Substitutions in a minibinder against a MalT-like TPR protein

The target was the MalT-like TPR region domain-containing protein from the Terrabacteria group.

Target sequence: MIHFDELWDYNQPEQTEQKFIGIAEQVKDNGNLGYIAELWTQIARAQGLQGRFETANASLDRVLSLLKEKELPRAHIRYLLERGRVFNSSGHPAQAVPLFEEAWLLARFHAEPDYAVDAAHMLGIAEADAAARMAWNLRALDYAEKHPEAERWLGSLYNNIGWAQVEAGQLEQAYAMFGRALAFREQQGNEELINIAKWCRAKVLRLMGRVAEALEIQISLYHDAMQHKGPSGYNCEEIAECLLAAGRRDESREYFRKAYELLSQDVWLAGHEAERLARIGELAQ

Starting minibinder sequence: MIKEIFKKFGYKNPEEALKVLNSYLKTAFKKLLEKKDEEKIIEFLKLFEEDRKFKIKEFLKEN

This is the structural model for those sequences.
Amino acid sequence: MIHFDELWDYNQPEQTEQKFIGIAEQVKDNGNLGYIAELWTQIARAQGLQGRFETANASLDRVLSLLKEKELPRAHIRYLLERGRVFNSSGHPAQAVPLFEEAWLLARFHAEPDYAVDAAHMLGIAEADAAARMAWNLRALDYAEKHPEAERWLGSLYNNIGWAQVEAGQLEQAYAMFGRALAFREQQGNEELINIAKWCRAKVLRLMGRVAEALEIQISLYHDAMQHKGPSGYNCEEIAECLLAAGRRDESREYFRKAYELLSQDVWLAGHEAERLARIGELAQ
Amino acid sequence: MIKEIFKKFGYKNPEEALKVLNSYLKTAFKKLLEKKDEEKIIEFLKLFEEDRKFKIKEFLKEN
């Protein structure tokens, strides 16, 4: 039996849809209704990513018919998630909310932690109230930290929560959130993820005005990176910003130059954040 | 036994609990009741009440 989820290409939803429909034709009479139902939920997802919401709903109606006739817990959870995503993406998030809430309950009940976090994370998007969205993001994070099967969500959850708190002016909470990320990553022992958490905490320290502490951390990251593949442009940028904030303008120029050289090589950044790069280039002088 | 389970969660009987469930959860819950799987009924009710308490807490923050 093909593990069709391994064939996903979220950047190529039309091609992914075609592959899944081909598999659905091959297995239509094999009697594995759970497999068929789950496959059609993912066909619907691919259709939704293309903006083809009416078609996606028709695919989900196929799944609903199977769910009414047979107990298919995993397909039921995936149906709720994908119907909710169609409502959310077609401009109806209020109708998506109860579907994601049901998916959250059923995914935990049936020991599907990855789908449970998916549901909670979608509630962090679809809820109308900002406080409710944050509460769901924190609930998703708490659950994901306790369930290794949902580990893939942790990076986005820490990132989204921490930076949302910065944008809301909640710098102490953001500092604590990235400290939570750091502690969790230290427990896992992945040096790359540890260093990302350290970088995030240090940037928040700078935004809080604790510049000397931020600089110490960023310099430590810089020196560690020099023993391997060299520092990132983001690391150099933060060192330069810390030095500038501390009134050490002459020293900051070298790090702005390094940041500009490294970050300008990023085609996406150059196209979407040209003003940021221009400022770095000006300060490098 | 089943009645005692529901009483612990503040319900008079299983029918009272069914009134507060939406259509998708009712179908799953009715099947649990049919099987009389007490451990699964308890687990389901725990999750349901946790979610209700969370939702009530968020409503109170808004008001």
């Amino acid at each position: 039996m093909i593990h069709f989820d391994e064939l996903w290409d979220y950047n190529q939803p039309e091609q992914t849809e075609q592959k899944f429909i081909g598999i659905a034709e091959q297995v239509k009479d094999n009697g594995n209704l759970g497999y068929i139902a789950e496959l059609w939920t993912q066909i619907a997802r691919a259709q939704g990513l293309q903006g083809r919401f009416e078609t996606a709903n028709a695919s989900l109606d196929r799944v609903l018919s199977l769910l009414k006739e047979k107990e298919l817990p995993r397909a039921h959870i995936r149906y709720l998630l994908e119907r909710g995503r169609v409502f959310n993406s077609s401009g109806h998030p209020a109708q998506a909310v109860p579907l994601f809430e049901e998916a959250w309950l059923l995914a935990r009940f049936h020991a599907e932690p990855d789908y449970a976090v998916d549901a909670a994370h979608m509630l962090g998007i679809a809820e109308a109230d900002a406080a409710a969205r944050m509460a769901w993001n924190l609930r998703a994070l708490d659950y994901a930290e306790k369930h290794p099967e949902a580990e893939r969500w942790l990076g986005s959850l820490y990132n989204n929560i921490g930076w949302a708190q910065v944008e809301a002016g909640q710098l102490e909470q953001a500092y604590a959130m990235f400290g939570r990320a750091l502690a969790f990553r230290e427990q896992q022992g992945n040096e790359e993820l540890i260093n990302i958490a350290k970088w995030c905490r240090a940037k928040v320290l700078r935004l809080m005005g604790r510049v000397a502490e931020a600089l110490e951390i960023q310099i430590s990251l810089y020196h560690d990176a020099m023993q391997h593949k060299g520092p990132s442009g983001y690391n150099c940028e933060e060192i330069a910003e810390c030095l500038l904030a501390a009134g050490r303008r002459d020293e900051s120029r070298e790090y702005f130059r390094k940041a500009y050289e490294l970050l300008s090589q990023d085609v996406w950044l150059a196209g979407h954040e040209a003003e940021r790069l221009a400022r770095i280039g000006e300060l490098a002088q | 036994m089943i009645k005692e389970i529901f009483k612990k969660f503040g319900y008079k009987n299983p029918e009272e609990a069914l009134k507060v469930l939406n259509s998708y959860l009712k179908t799953a819950f009715k099947k649990l009741l049919e099987k009389k799987d007490e451990e699964k009924i308890i687990e389901f009710l725990k999750l349901f009440e946790e979610d209700r308490k969370f939702k009530i807490k968020e409503f109170l923050k808004e008001n």

All structures and binding outcomes described here were predicted computationally, and none was measured.

Trial 1 put E43Q, F44L and D51Y into the binder's fourth helix. Glu43 had rested on target Phe109, Phe44 on target Leu105 and Phe109, and Asp51 had hydrogen-bonded to target Trp104 while forming salt bridges with target Arg108 and Arg139. In terms of predicted binding, this was a large step backward from the starting design, which remained the running best. The variant could not be placed reliably on the target. Removing a carboxylate from between two arginines was a plausible cause, though the other substitutions may have contributed.

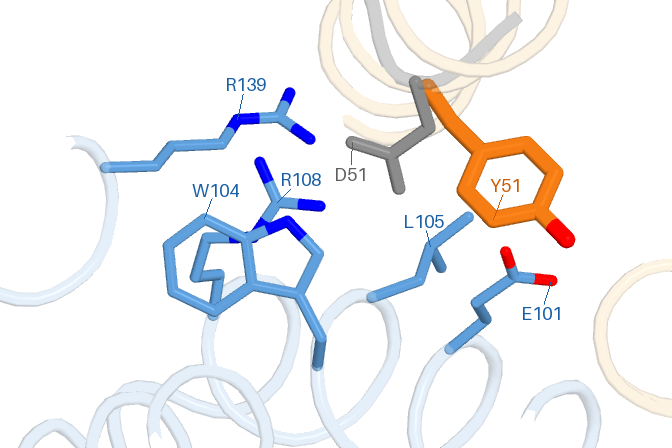
D51Y laid onto the earlier pose near target Trp104, Arg108 and Arg139, with the old side chain gray, the new one orange and target residues blue. The close-ups each come from a single predicted structure, whose polar contacts are dashed; the discussion ignores those that don't recur across predictions.

Trial 2 combined S23E, E43A and K55D. Ser23, in the third helix, had no stable partner, Glu43 lay against target Phe109, and the loop residue Lys55 paired with target Glu101. These substitutions were expected to lower affinity sharply. No dependable bound arrangement emerged. Placing an acid opposite target Glu101 and trimming the cover over Phe109 could both have hurt.

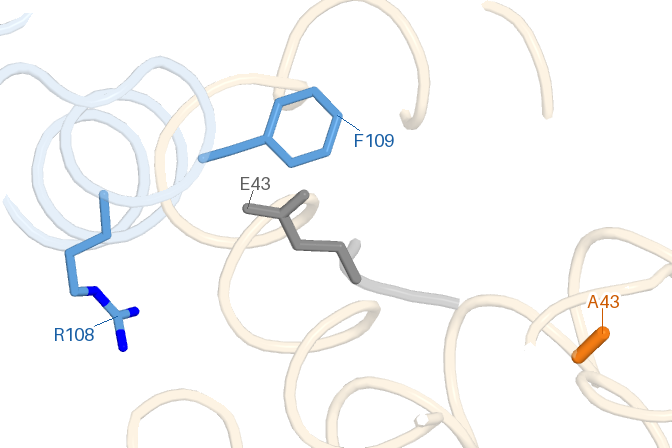
E43A laid onto the earlier pose, beside target Arg108 and Phe109.

Trial 3 tried K40M, E43V and F44L, at fourth-helix positions that all touched target Phe109, with Phe44 also reaching target Leu105. Had they gone ahead, the running best would have remained the better predicted binder. The new side chains kept those partners. Elsewhere, binder Tyr24 gained target His76 and binder Phe59 gained target Ala135 and Leu138, while binder Asn22 and Glu58 lost packing. The contacts gave no clear explanation, although leucine may have fitted less well than a ring.

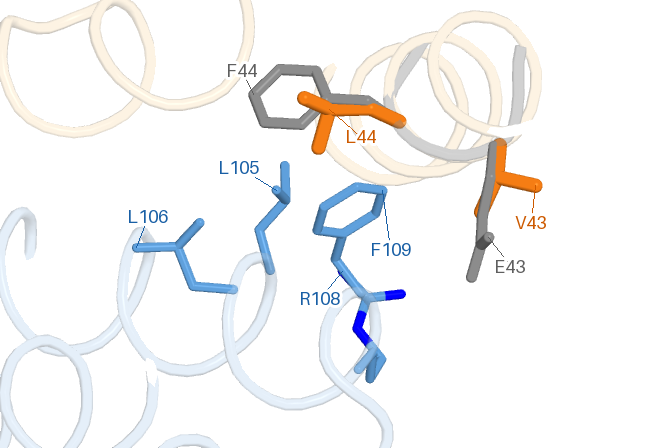
F44L and E43V with target Leu105, Leu106, Arg108 and Phe109.

Trial 4 was A17F alone, at a second-helix position with no lasting target contact. For predicted binding it was an improvement, and the variant became the running best. Phe17 did not engage the target either, so contacts did not explain the gain. The larger side chain may have steadied the binder's own fold.

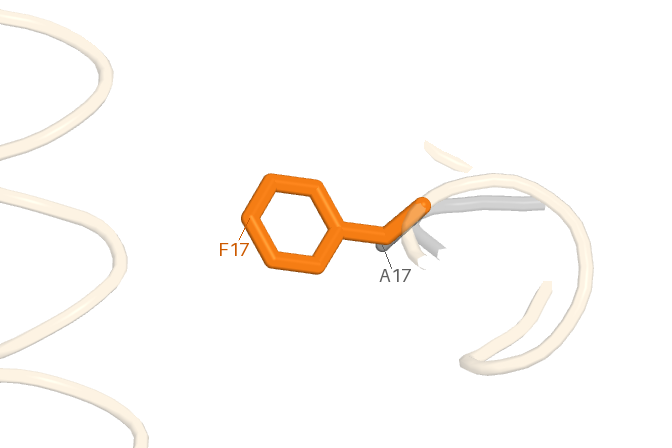
A17F, with no target residue close enough to draw.

Trial 5 added K40Y, F48L and K55Q to the design carrying Phe17. Lys40 and Phe48, in the fourth helix, had touched target Phe109 and Leu105 respectively, and Lys55 had bridged to target Glu101. The set was expected to weaken binding greatly. The variant found no convincing position on the target, perhaps because the hydrophobic face was reshaped just as a charge pair was removed.

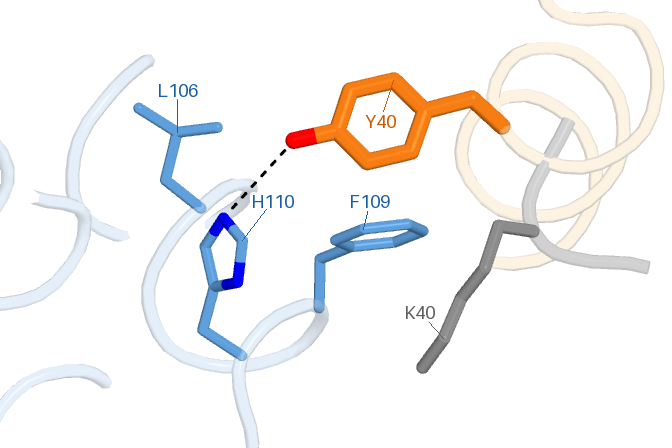
K40Y with target Leu106, Phe109 and His110.

Trial 6 made K35Y, F44L and E62D. Lys35, in the third helix, had paired with target Glu71, Phe44 had covered target Leu105 and Phe109, and Glu62, in the fifth helix, sat near the like charge of target Asp129. With these in place, the running best was still predicted to bind better. Tyr35 held no contact, though binder Lys31 took over the salt bridge. Leu44 no longer reached target Leu105, and Asp62 stayed near target Asp129. Thinner packing with unrelieved repulsion may have accounted for the loss.

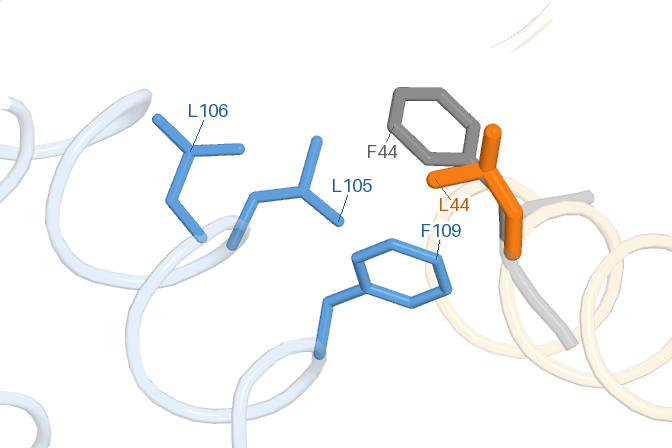
F44L with target Leu105, Leu106 and Phe109.

Trial 7 brought N22S, L25E and K55T. The loop residue Asn22 had hydrogen-bonded to target Glu102, Leu25 in the third helix had lain against target Glu102, Leu105 and Leu106, and Lys55 had paired with target Glu101. In modelled binding, this was a long step backward. The complex was too uncertain to read, but a new carboxylate facing leucines and a glutamate was probably unwelcome.

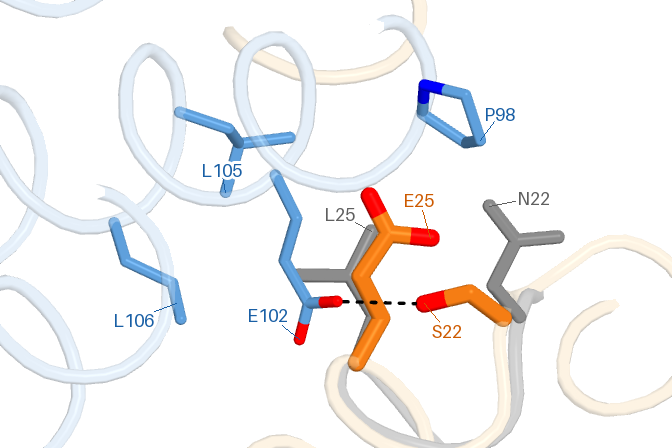
L25E and N22S with target Pro98, Glu102, Leu105 and Leu106.

Trial 8 introduced Y24R, K40I and F54V. Tyr24, in the third helix, had hydrogen-bonded to target Tyr79 and nestled among that residue, Leu80, Leu99 and Glu102. Lys40 had touched target Phe109, and the loop residue Phe54 had covered target Ala135, Trp136 and Arg139. Affinity was expected to fall steeply. No trustworthy placement resulted, possibly because aromatic packing was removed from two separate patches at once.

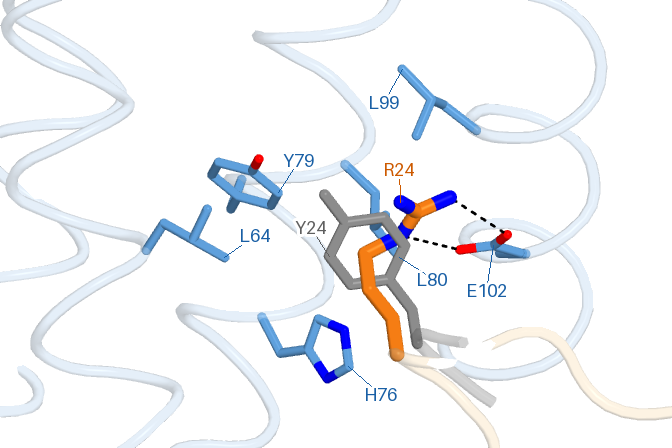
Y24R with target His76, Tyr79, Leu80, Leu99 and Glu102.

Trial 9 tested L47Y, F54Y and E58Y. Leu47, in the fourth helix, had leaned on target Arg108 and Phe109, while Phe54 and the fifth-helix residue Glu58 both met the patch around target Ala135. Had these been adopted, the running best would have been much the better predicted binder. Tyr47 kept its partners. Tyr54 hydrogen-bonded to the backbone of target Ala135 but lost target Trp136, and Tyr58 only grazed target Ala135. The new hydrogen bond apparently could not offset a poorer fit, though these modest changes hardly explained so large a drop.

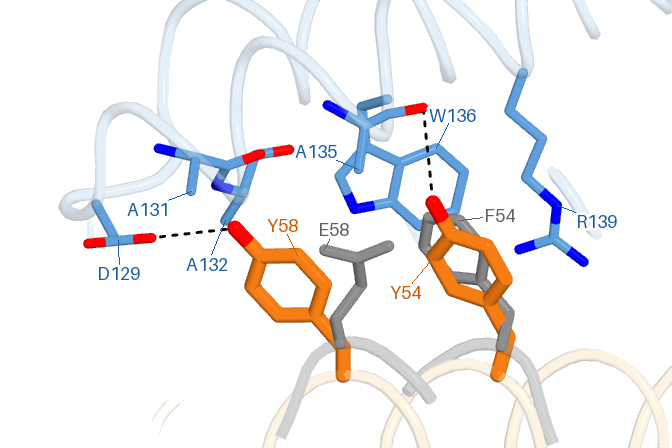
F54Y and E58Y with target Ala131, Ala132, Ala135, Trp136 and Arg139.

Trial 10 was E49Q, at a fourth-helix position without a regular target partner. In predicted binding it was neither a gain nor a loss, and it was not kept. Gln49 also stayed clear of the target, suggesting that this charge mattered little.

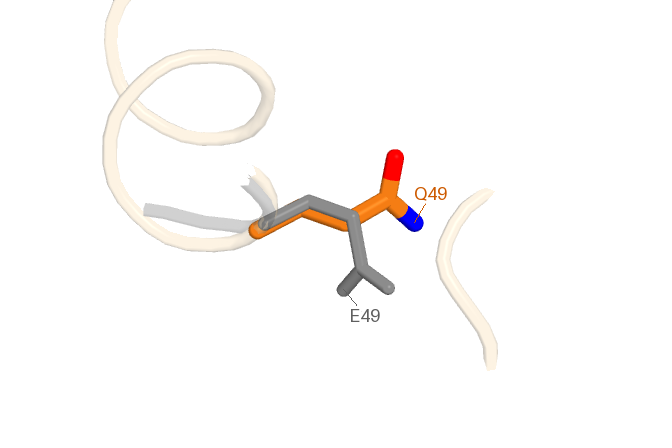
E49Q, with no target residue near enough to show.

Trial 11 reversed a charge with K8E, in the first helix, where Lys8 had no persistent target contact. It was expected to leave affinity essentially intact, and the running best stood. Glu8 found no partner, and binder Tyr24 lost its packing against target Leu99 at no evident cost. Position 8 probably lay too far away for its charge to count.

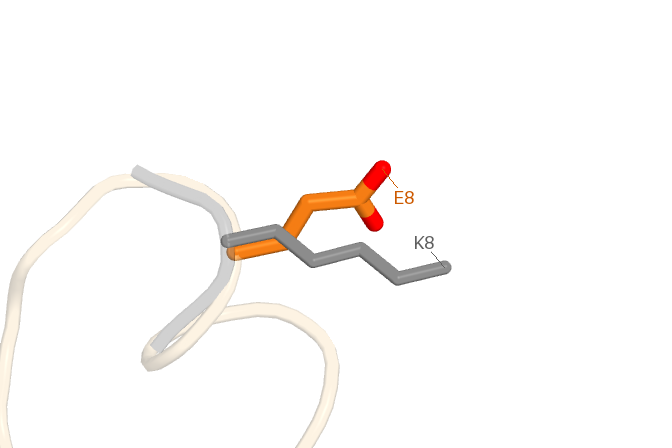
K8E, with no target residue within drawing range.

Trial 12 combined L32A, L47R and E50R. Leu32, in the third helix, had touched target Phe109, Leu47 had touched target Arg108 and Phe109, and Glu50 had formed a salt bridge with that arginine. Against this variant, the running best was predicted to bind far better. No reliable complex was obtained. Two new positive charges beside target Arg108, with less hydrophobic cover on Phe109, offered a likely reason.

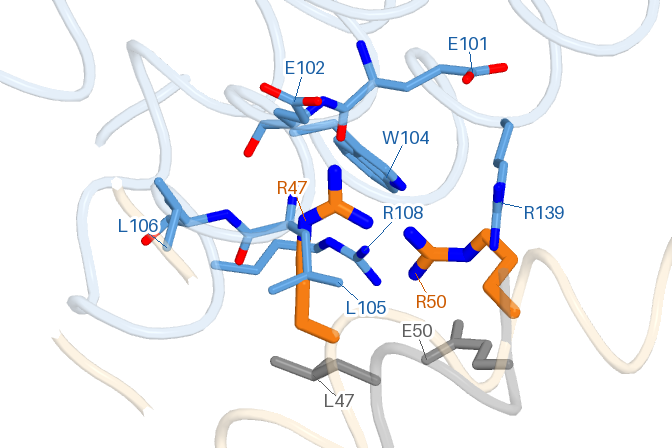
L47R and E50R laid onto the earlier pose, near target Trp104, Leu105, Arg108 and Arg139.

Trial 13 made L25G and A28M in the third helix and I56V in the fifth. Leu25 had contacted target Glu102, Leu105 and Leu106, Ala28 had only brushed target Leu106, and Ile56 had no stable partner. In terms of predicted binding, this was a large improvement, and all three joined Phe17 in the running best. Gly25 and Val56 made no lasting contact, but Met28 lay against target Leu106 and Phe109. Binder Tyr24 left target Tyr79 and gained Leu106, binder Lys31 bridged to target Glu71, and binder Asn22 lost its packing on target Glu102. Removing the leucine may have let the helix settle differently while the flexible methionine filled the hydrophobic surface, but no substitution was tested alone.

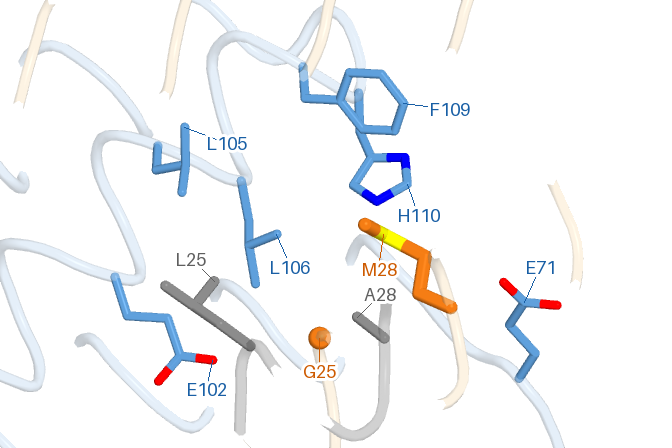
A28M and L25G with target Glu102, Leu105, Leu106 and Phe109.

Trial 14 applied F44W, F54D and K55R to that design. Phe44 had sat on target Leu105 and Phe109, Phe54 on target Ala135, Trp136 and Arg139, and Lys55 had paired with target Glu101. These substitutions were expected to reduce affinity severely. The binder's position became uncertain. Tryptophan may have been too bulky, and aspartate was unlikely to replace a ring's packing, even near an arginine.

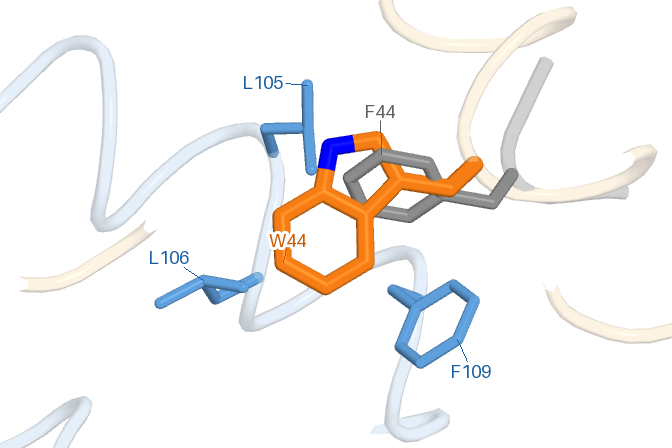
F44W with target Leu105, Leu106 and Phe109.

Trial 15 made F54S alone, changing the residue that covered target Ala135, Trp136 and Arg139. Had it gone ahead, the running best would have stayed the stronger predicted binder. Ser54 merely skimmed target Arg139. This isolated the contribution of Phe54, whose broad nonpolar surface a serine presumably could not supply.

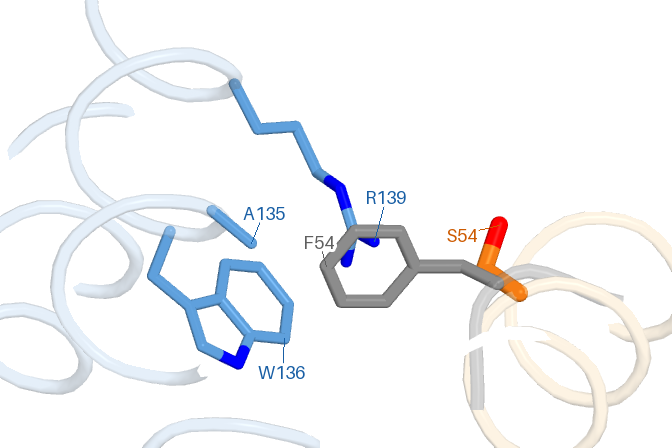
F54S with target Ala135, Trp136 and Arg139.

Trial 16 brought F6I, E49Q and E50D. Neither Phe6, in the first helix, nor Glu49 had a consistent target contact, whereas Glu50 bridged to target Arg108. For computed binding this was an improvement, and all three were carried forward. None of the new residues held on to the target. Binder Tyr24 gained a hydrogen bond to target His110, and binder Val56 gained packing on target Ala131 and Ala132. Meanwhile binder Asp51 lost its hydrogen bond to target Trp104, binder Phe54 lost target Trp136, and binder Lys55 lost its bridge to target Glu101. The gain therefore looked indirect, perhaps a reseating of the binder. E49Q had been neutral earlier, which pointed tentatively to the other two or to the combination.

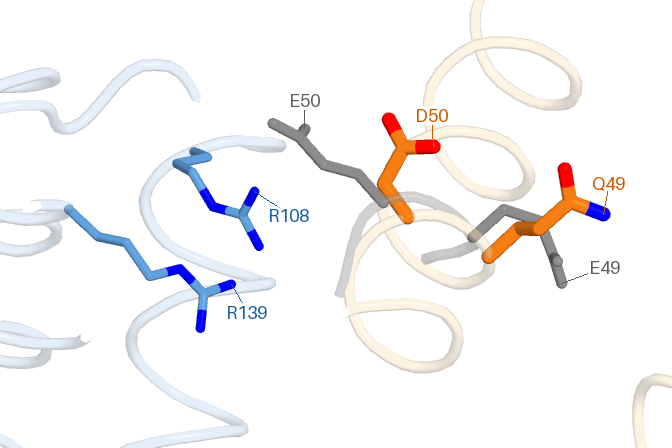
E50D and E49Q with target Arg108 and Arg139.

Trial 17 tried F44V, L47S and F54L. Phe44 had touched target Leu105 and Phe109, Leu47 target Arg108 and Phe109, and Phe54 target Ala135 and Arg139. The set was expected to lower affinity greatly. The variant had no well-defined binding position, probably because three hydrophobic side chains shrank together.

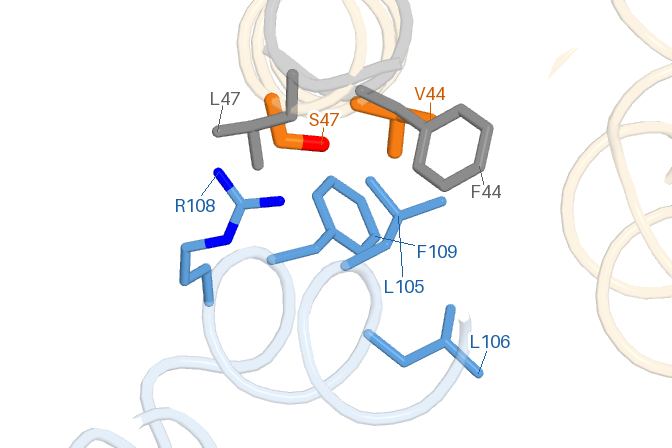
L47S and F44V laid onto the earlier pose, with target Leu105, Leu106, Arg108 and Phe109.

The best design overall came from trial 16 and carried F6I, A17F, L25G, A28M, E49Q, E50D and I56V. It was predicted to bind far better than the starting design, with a confidently modelled interface.

Final minibinder sequence: MIKEIIKKFGYKNPEEFLKVLNSYGKTMFKKLLEKKDEEKIIEFLKLFQDDRKFKVKEFLKEN

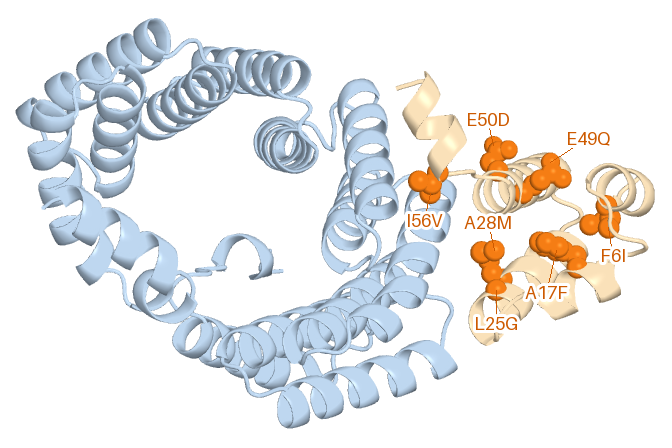
The whole final complex, with the target pale blue, the binder pale orange and side chains that differ from the start as orange spheres.

The predictions favored, at the centre, hydrophobic cover for target Leu105, Leu106 and Phe109. Binder Met28, Leu32, Phe44 and Leu47 surrounded target Phe109, helped by binder Lys40 and Glu43, while binder Tyr24 lay against target His76 and Leu106 and hydrogen-bonded to His110. Glycine at 25 with methionine at 28 suited this arrangement. A second nonpolar group, binder Phe54, Val56, Phe59 and Leu60, covered the target helix from Ala131 to Arg139. Complementary polar residues completed the interface: an acid at binder position 51 for target Arg108 and Arg139, a lysine at 31 for target Glu71, and an asparagine at 22 for target Glu102.

The predictions disfavored giving up binder Phe54, the clearest single case, and every variant that replaced binder Phe44, Leu47 or Asp51 also fared worse, though always alongside other substitutions. With the same caveat, they argued against positive charges near target Arg108, acids near target Glu101 and Glu102, and charged residues in place of hydrophobic packing. The salt bridges from binder positions 50 and 55 were dispensable in the final model, and A17F showed that a position outside the interface could also improve predicted binding.